A minibinder against a MafI family immunity protein, swap by swap

The starting design was a 63-residue minibinder that rested its third and fourth helices, along with nearby loop residues, against a MafI family immunity protein from Streptomycetaceae. The surface it covered was largely helical and mixed acidic side chains with hydrophobic ones.

Target: MTVDRGAVQASWNRTRNHLDAARAHLTGLANIDLSATLEFLEHNELELAFDCLVDLGHDLDLPLAFWQHLDRAAREMGLYSDALHTPHLTAADLCRRHLAAASEQERPPLTR

Starting binder: SVRERIREVQERYRETGDEEEAFERLKEVAGDSILTELLRRIFDRYKDDPERLVHILALAALR

Predicted complex (target, then binder):
């Protein structure tokens, strides 16, 4: 097996950067506790950190950029599935839904 | 407290080995404060590491 450790590390770094950028949107918001997210990031549990960020943000009014960064992280980690695997929506399913909604809200009004 | 309730669930799980009972009791502790699938992933990841399970769920459930 020829796993390129440098390529794997670069992928983790890009994922972490996206997760950090999304997290920054939650910094300073009242009643938002980032302790679990930060714990997961510190221990390189990037998928769990993604899940936490979606959990914190899914009932907030967050900008498109928040969801774009989470989408990039999900794509980097391969979290999107073609089939429903549980009786509940996954964090990745919610991320796609919120990204679509946020994209529609920020669509330029110049279209007739 | 939330930590004590989680610890009680973990101790019963150690005695019974019943994963689904333990998960359902954790859902009762967490209520609506956490997505069910996130709770499942945390439980699956840490069910055999009692100190980490209590710590992580307390952080995630307390928001």
């Amino acid at each position: 097996m020829t796993v390129d450790r440098g390529a794997v590390q670069a992928s983790w770094n890009r994922t972490r950067n996206h997760l950090d950028a999304a997290r920054a949107h939650l910094t300073g918001l009242a009643n938002i506790d980032l302790s679990a997210t930060l714990e997961f990031l510190e221990h390189n549990e990037l998928e769990l950190a993604f899940d936490c960020l979606v959990d914190l943000g899914h009932d907030l009014d967050l900008p498109l950029a928040f969801w774009q960064h989470l989408d990039r992280a999900a794509r980097e980690m391969g979290l999107y599935s073609d089939a429903l695997h549980t009786p509940h929506l996954t964090a990745a399913d919610l991320c796609r839904r919120h990204l679509a909604a946020a994209s529609e809200q920020e669509r330029p009004p110049l279209t007739r | 407290s939330v930590r004590e309730r989680i610890r009680e669930v973990q101790e019963r799980y150690r005695e019974t080995g019943d994963e689904e009972e333990a998960f359902e009791r954790l859902k009762e502790v967490a209520g609506d404060s956490i997505l069910t699938e996130l709770l499942r992933r945390i439980f699956d990841r840490y069910k055999d590491d009692p100190e980490r399970l209590v710590h992580i769920l307390a952080l995630a459930a307390l928001r």

Binder L35, L38 and R41 sat around target D51 and D55, while binder I42, Y46 and I56 gathered on target F40. Every structure and outcome described here was computed, not measured. Each candidate made its swaps in the binder, starting from the best design so far.

The first candidate combined R52W and A60E in helix 4, where the arginine grazed target H43 and the alanine grazed target A36. The model suggested lower affinity and gave no reliable pose. Such faint original contacts do not explain the loss.

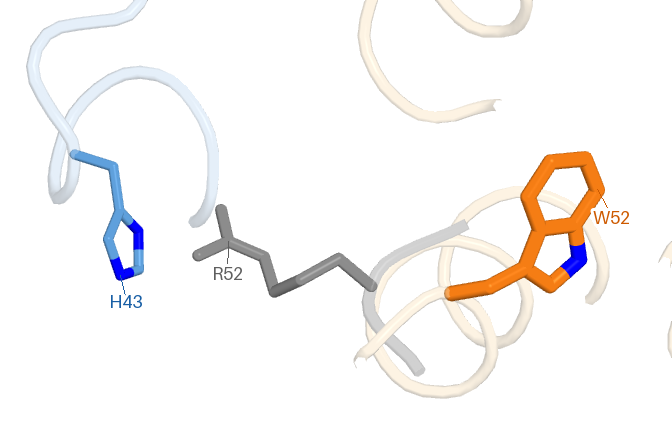
R52W beside target H43, overlaid on the earlier pose, with the old side chain gray, the new one orange and target residues blue. These views use one predicted model apiece and draw its polar contacts as dashes; a bond that most other predictions lack is treated as absent in the text.

Next came L35E and T36E. The loop leucine lay against target D55, H58 and L94, its backbone hydrogen-bonded to that aspartate, and the helix 3 threonine touched target H88. The pair was predicted to make a poorer binder, with no dependable placement. Added negative charge may have been repelled by the acidic surface.

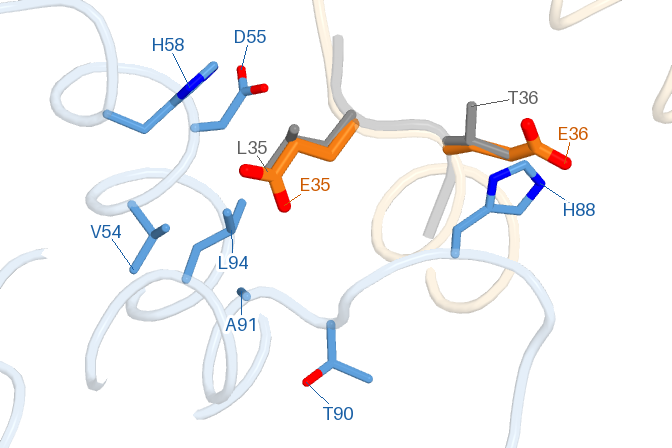
L35E and T36E overlaid on the earlier pose, near target D55, H58, H88 and L94.

R41H and I42V changed helix 3, where the arginine formed salt bridges with target E47 and D51 and the isoleucine leaned on target F40. The computed effect was unfavorable, and the pose was uncertain. Histidine is shorter than arginine and mostly neutral, and valine offers less surface than isoleucine, so either could have contributed.

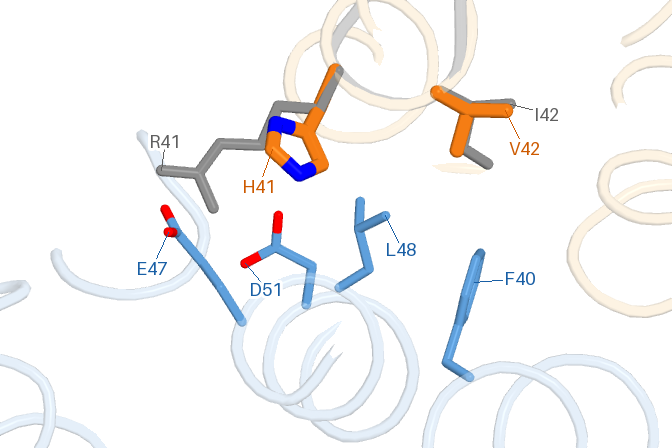
R41H and I42V overlaid on the earlier pose, with target F40, E47, L48 and D51.

T36N and R41N put asparagines in place of the threonine by target H88 and the arginine bridging target E47 and D51. The change was predicted to destabilize binding and left no clear arrangement. Asparagine cannot form salt bridges, a plausible cost, though neither swap was tested alone.

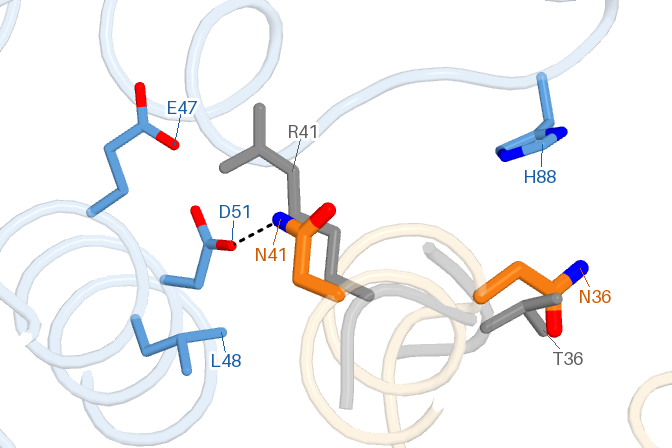
R41N and T36N with target E47, L48, D51 and H88.

L35E was then tried by itself, replacing the leucine against target D55, H58 and L94. It was predicted to disfavor complex formation, and the binder could not be placed reliably. Here the loss belonged to one swap, probably because it traded hydrophobic packing for a carboxylate beside target D55.

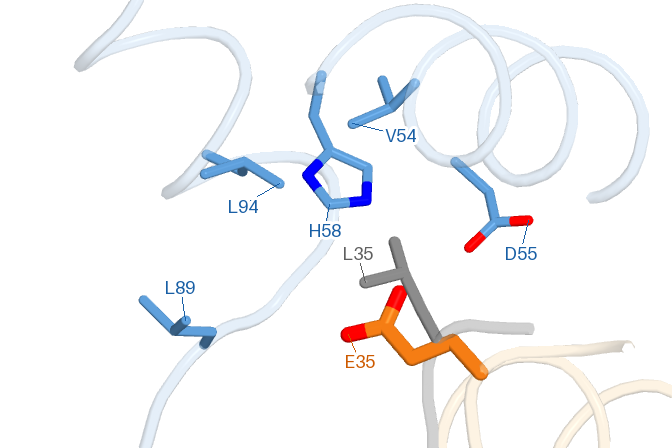
L35E with target V54, D55, H58, L89 and L94.

L35H changed the same leucine, together with H55R in helix 4, where the histidine only brushed target E39. Modelled binding declined, without a trustworthy pose. A polar ring may be a poor substitute for leucine, although H55R could share the blame. The starting design remained the best so far.

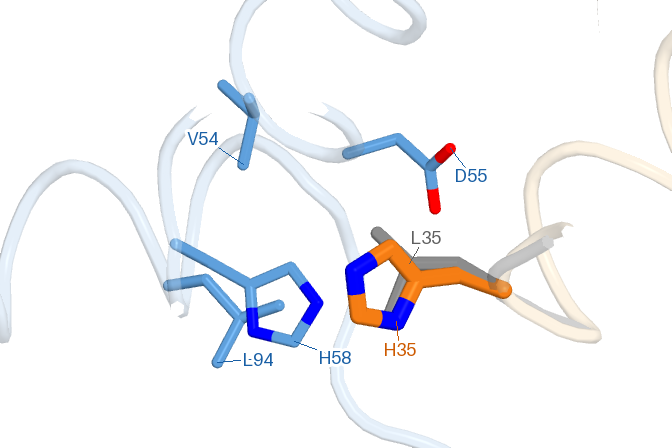
L35H overlaid on the earlier pose, with target V54, D55, H58 and L94.

E37F and I56W changed both contact helices. The glutamate in helix 3 had touched target T86 and T90, and the isoleucine in helix 4 had touched target E39 and F40. The model suggested higher affinity, and both swaps were carried forward.

Binder F37 settled among target D51, V54, D55, T90, A91 and L94, while binder W56 kept the isoleucine's partners and added target H43. The phenyl ring probably suited the hydrophobic patch while removing a negative charge, and tryptophan offered a broader packing face, but their contributions cannot be separated. Elsewhere, binder R40 met target H88, and binder Y46 left target F40 for target E45 and L48. Binder L35 and T36 lost touch with target L94 and H88, respectively.

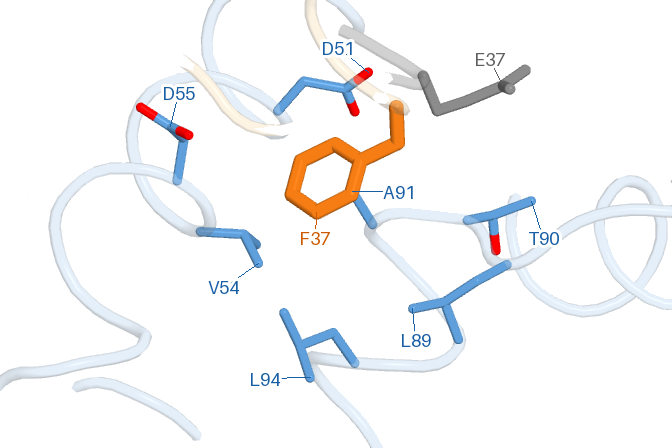
E37F with target D51, V54, D55, T90, A91 and L94.

L35S and W56R replaced the leucine on target D55 and H58 and the tryptophan on target E39, F40 and H43. Against the best design so far, this was predicted to be a far poorer binder, with no settled pose. Giving up hydrophobic surface at both sites probably outweighed any attraction between arginine and the target's acids.

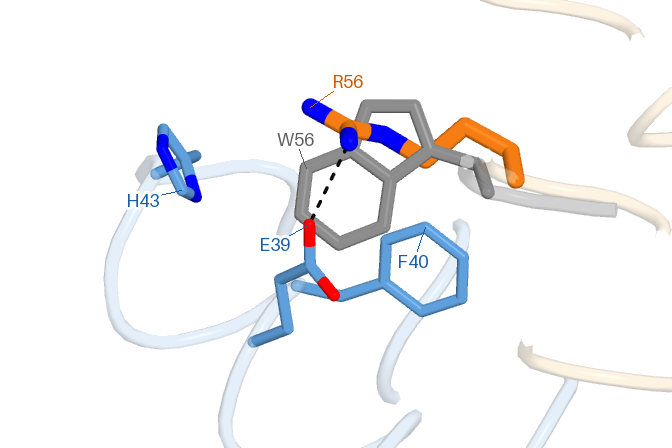
W56R with target E39, F40 and H43.

In helix 3, L38Q and R40E altered the leucine lying on target D51, C52 and D55 and the arginine beside target H88. The computed effect was strongly unfavorable, and no convincing complex emerged. Weaker packing by glutamine, charge reversal near an acidic surface, or both could account for it.

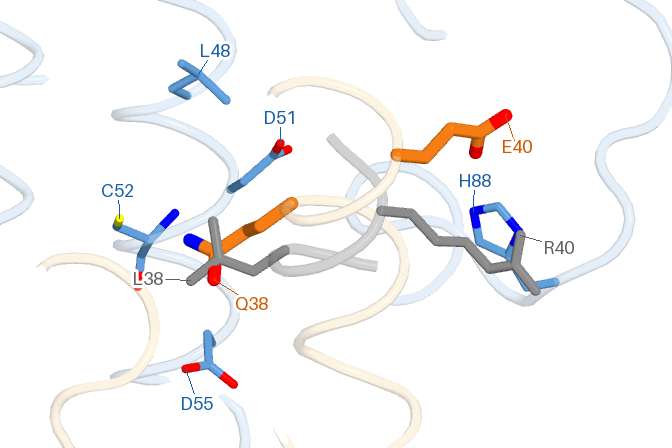
L38Q and R40E with target L48, D51, C52, D55 and H88.

L62A and R63K changed the binder's C-terminal end. The leucine had no steady partner, while the arginine touched target D33 and L56 and formed a salt bridge with target D55. The pair was predicted to stabilize binding, and both were kept. Binder A62 just reached target D33. Binder K63 retained the salt bridge and the contact with target L56, and added a hydrogen bond to the backbone of target D55. The shorter lysine may have fitted this spot better, though the alanine could also have helped.

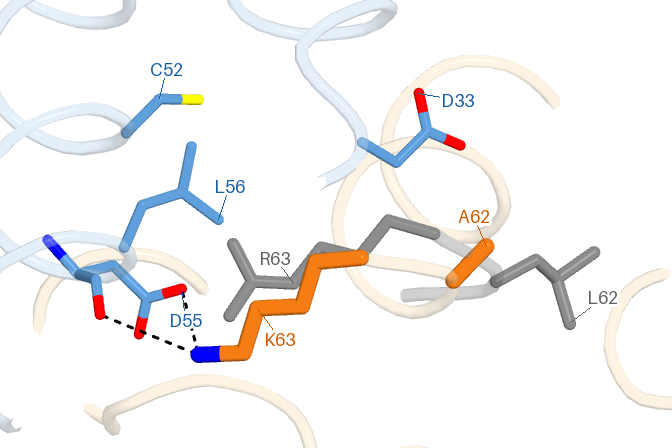
R63K and L62A with target D33, C52, D55 and L56.

R41N and I42F replaced the arginine spanning target E47, L48 and D51 and the isoleucine on target F40. They were expected to disfavor complex formation strongly, and the pose was unresolved. Every replacement of binder R41 had accompanied a predicted loss, which suggests that its salt bridges mattered, but each came with another swap. Here the bulkier phenylalanine might also have crowded the interface.

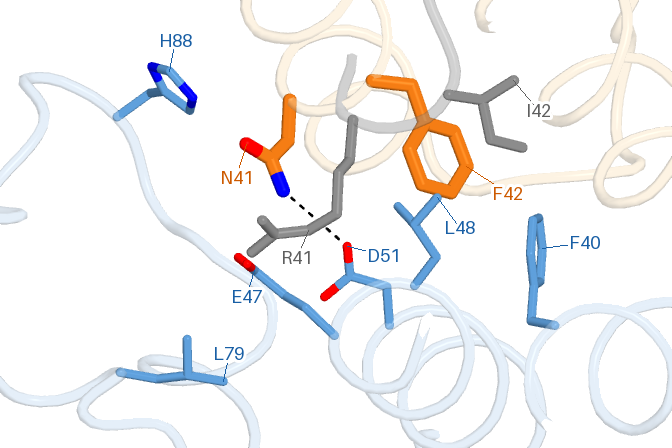
R41N and I42F with target F40, E47, L48 and D51.

Y46R exchanged a helix 3 tyrosine that hydrogen-bonded to target E45 and rested on target L48. With this single swap, predicted binding improved, and the candidate became the best design so far. The arginine formed a salt bridge with target E45, and binder W56 now reached target L48. A charged partner probably suited the glutamate better than a hydroxyl did, while the tryptophan took over the hydrophobic contact.

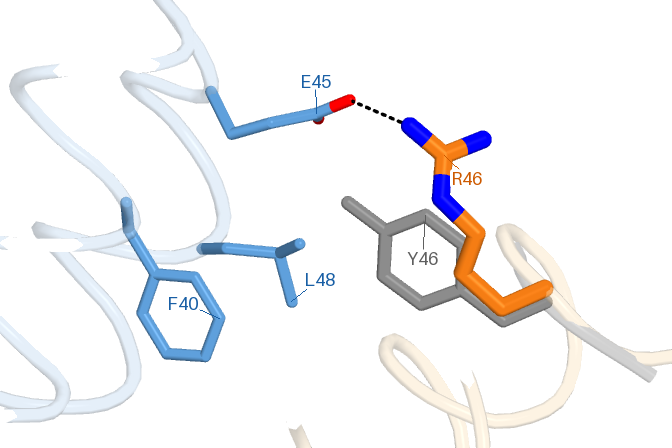
Y46R with target F40, E45 and L48.

L35K and R40F replaced the leucine against target D55 and H58 and the arginine that by now hydrogen-bonded to target H88. The model suggested much lower affinity and offered no firm placement. Positive charge near target D55 apparently could not make up for losing the leucine's packing, the arginine's hydrogen bond, or both.

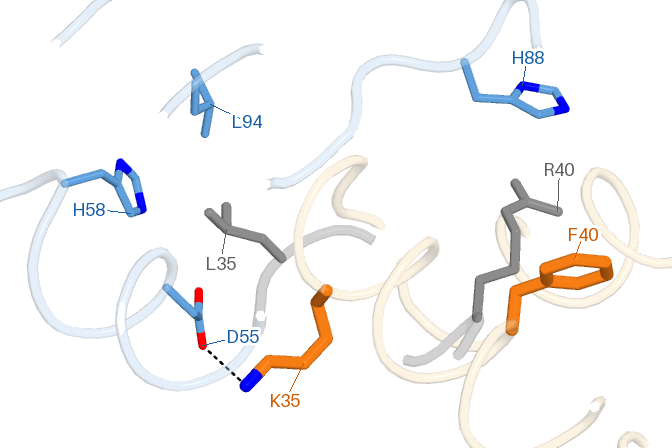
L35K and R40F with target D55, H58, H88 and L94.

L35Q changed that leucine again, alongside W56Y. The tryptophan then covered target E39, F40, H43, E45 and L48, with a hydrogen bond to the first. The result was predicted to be a far poorer binder. Glutamine hydrogen-bonded to target H58, but the backbone bond to target D55 disappeared. Tyrosine hydrogen-bonded to target E45 but gave up target E39 and H43. Binder L59 gained target F40, while binder F37, L38 and I42 all lost packing. The new hydrogen bonds seemingly did not repay a looser fit.

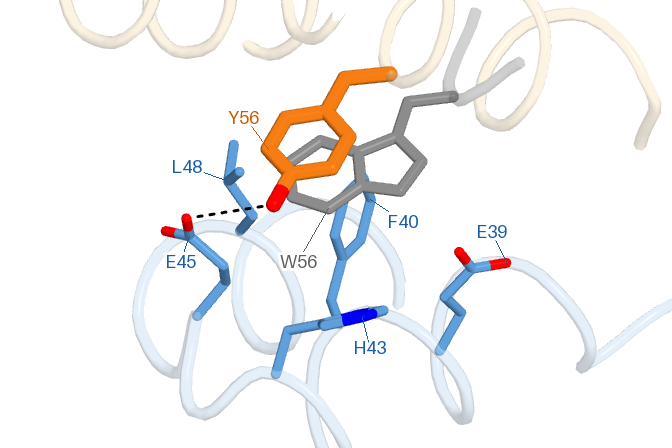
W56Y with target E39, F40, H43, E45 and L48.

D44E and K63R each preserved charge. The helix 3 aspartate had no lasting target contact. The lysine lay against target D55 and L56, forming a salt bridge with the former, and its backbone bonded to that of target D33. The computed effect was strongly unfavorable. Binder E44 found no steady partner, and binder R63 kept everything except the backbone bond. This fits a preference for lysine, but the swaps were not separated and the contacts hardly explain so large a drop.

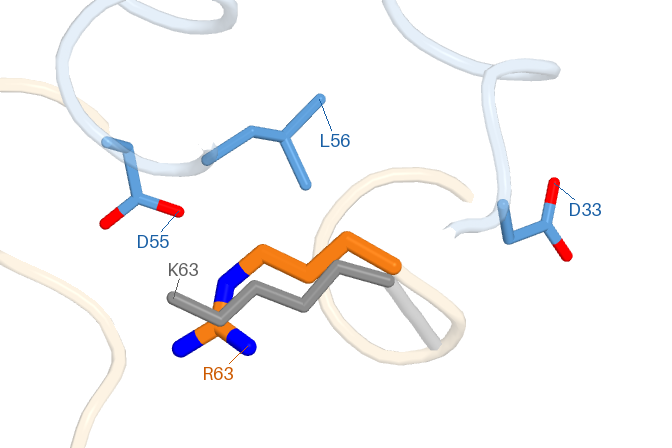
K63R with target D33, D55 and L56.

F37Y added a hydroxyl to the ring seated among target D51, V54, D55, T90, A91 and L94. It was predicted to destabilize binding greatly. The tyrosine lay against target T86 and T90, much as the original glutamate had, with a backbone hydrogen bond to target H88. Binder T36 and I42 gained packing, but binder L35 and R40 lost their hydrogen bonds and binder L38 came away from target D55. The patch probably could not accommodate a polar tip on the ring.

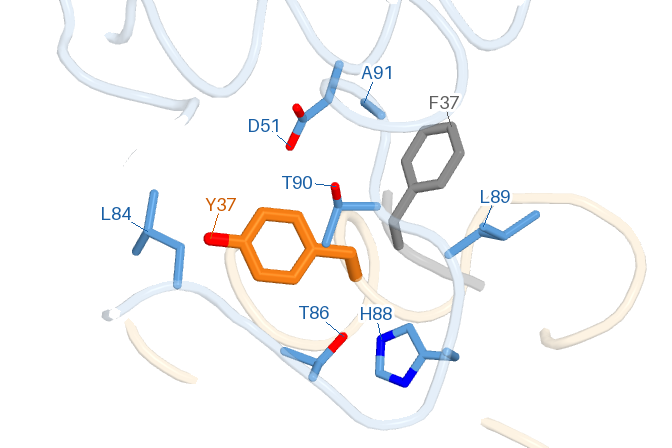
F37Y with target D51, T86, H88, T90 and A91.

L35E and L59K put charges in place of the loop leucine on target D55 and H58 and the helix 4 leucine on target S35, A36 and E39. They were predicted to disfavor complex formation strongly, and the binder shifted. Binder K59 and R41 gained salt bridges to target E39 and D55, respectively, but binder E35 held no steady contact and binder F37 lost target D51, V54 and T90. Repulsion of the glutamate may have driven the shift, consistent with L35E alone, though L59K could have contributed.

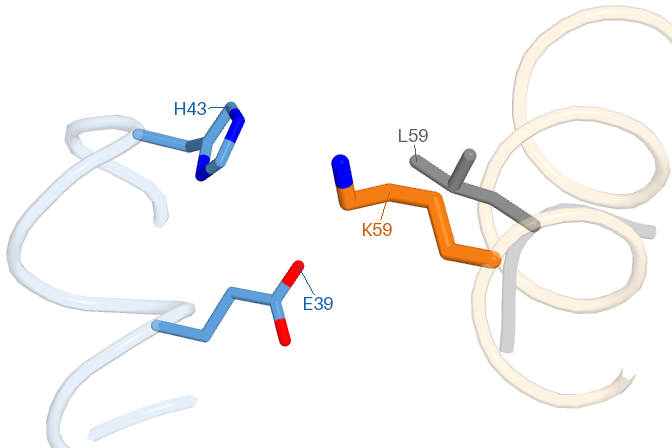
L59K with target E39 and H43, the old binder overlaid on the new pose.

The best design overall carried E37F, Y46R, I56W, L62A and R63K. It was predicted to bind far better than the start, with a confidently modelled interface.

Final binder: SVRERIREVQERYRETGDEEEAFERLKEVAGDSILTFLLRRIFDRRKDDPERLVHWLALAAAK

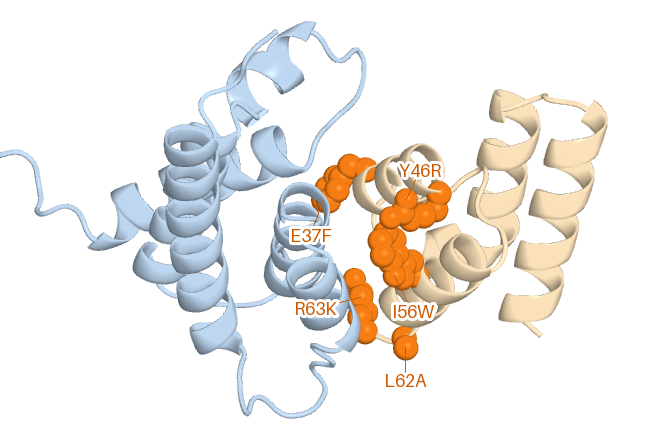
The whole final complex, with the target pale blue, the binder pale orange and side chains that differ from the start as orange spheres.

For this target, the predictions favored hydrophobic packing supported by positive charge. Binder L35, F37 and L38 carried the interface around target D55, with phenylalanine at 37 much preferred to tyrosine. Binder I42 and W56 covered target F40, with binder L59 nearby, although those positions were only changed in pairs. Arginines at binder 41, 45 and 46 met target E45, E47 and D51, and a single swap supported the one at 46. Binder R40, R52 and K63 paired with target H88, E39 and D55, respectively.

The predictions argued against glutamate at binder 35 and a hydroxyl on the ring at 37. Less directly, they disfavored other polar residues at 35, added acids on the contact face, and giving up binder L38, R40, R41, W56 or K63. They favored basic side chains that reached a target acid while leaving the hydrophobic patches covered.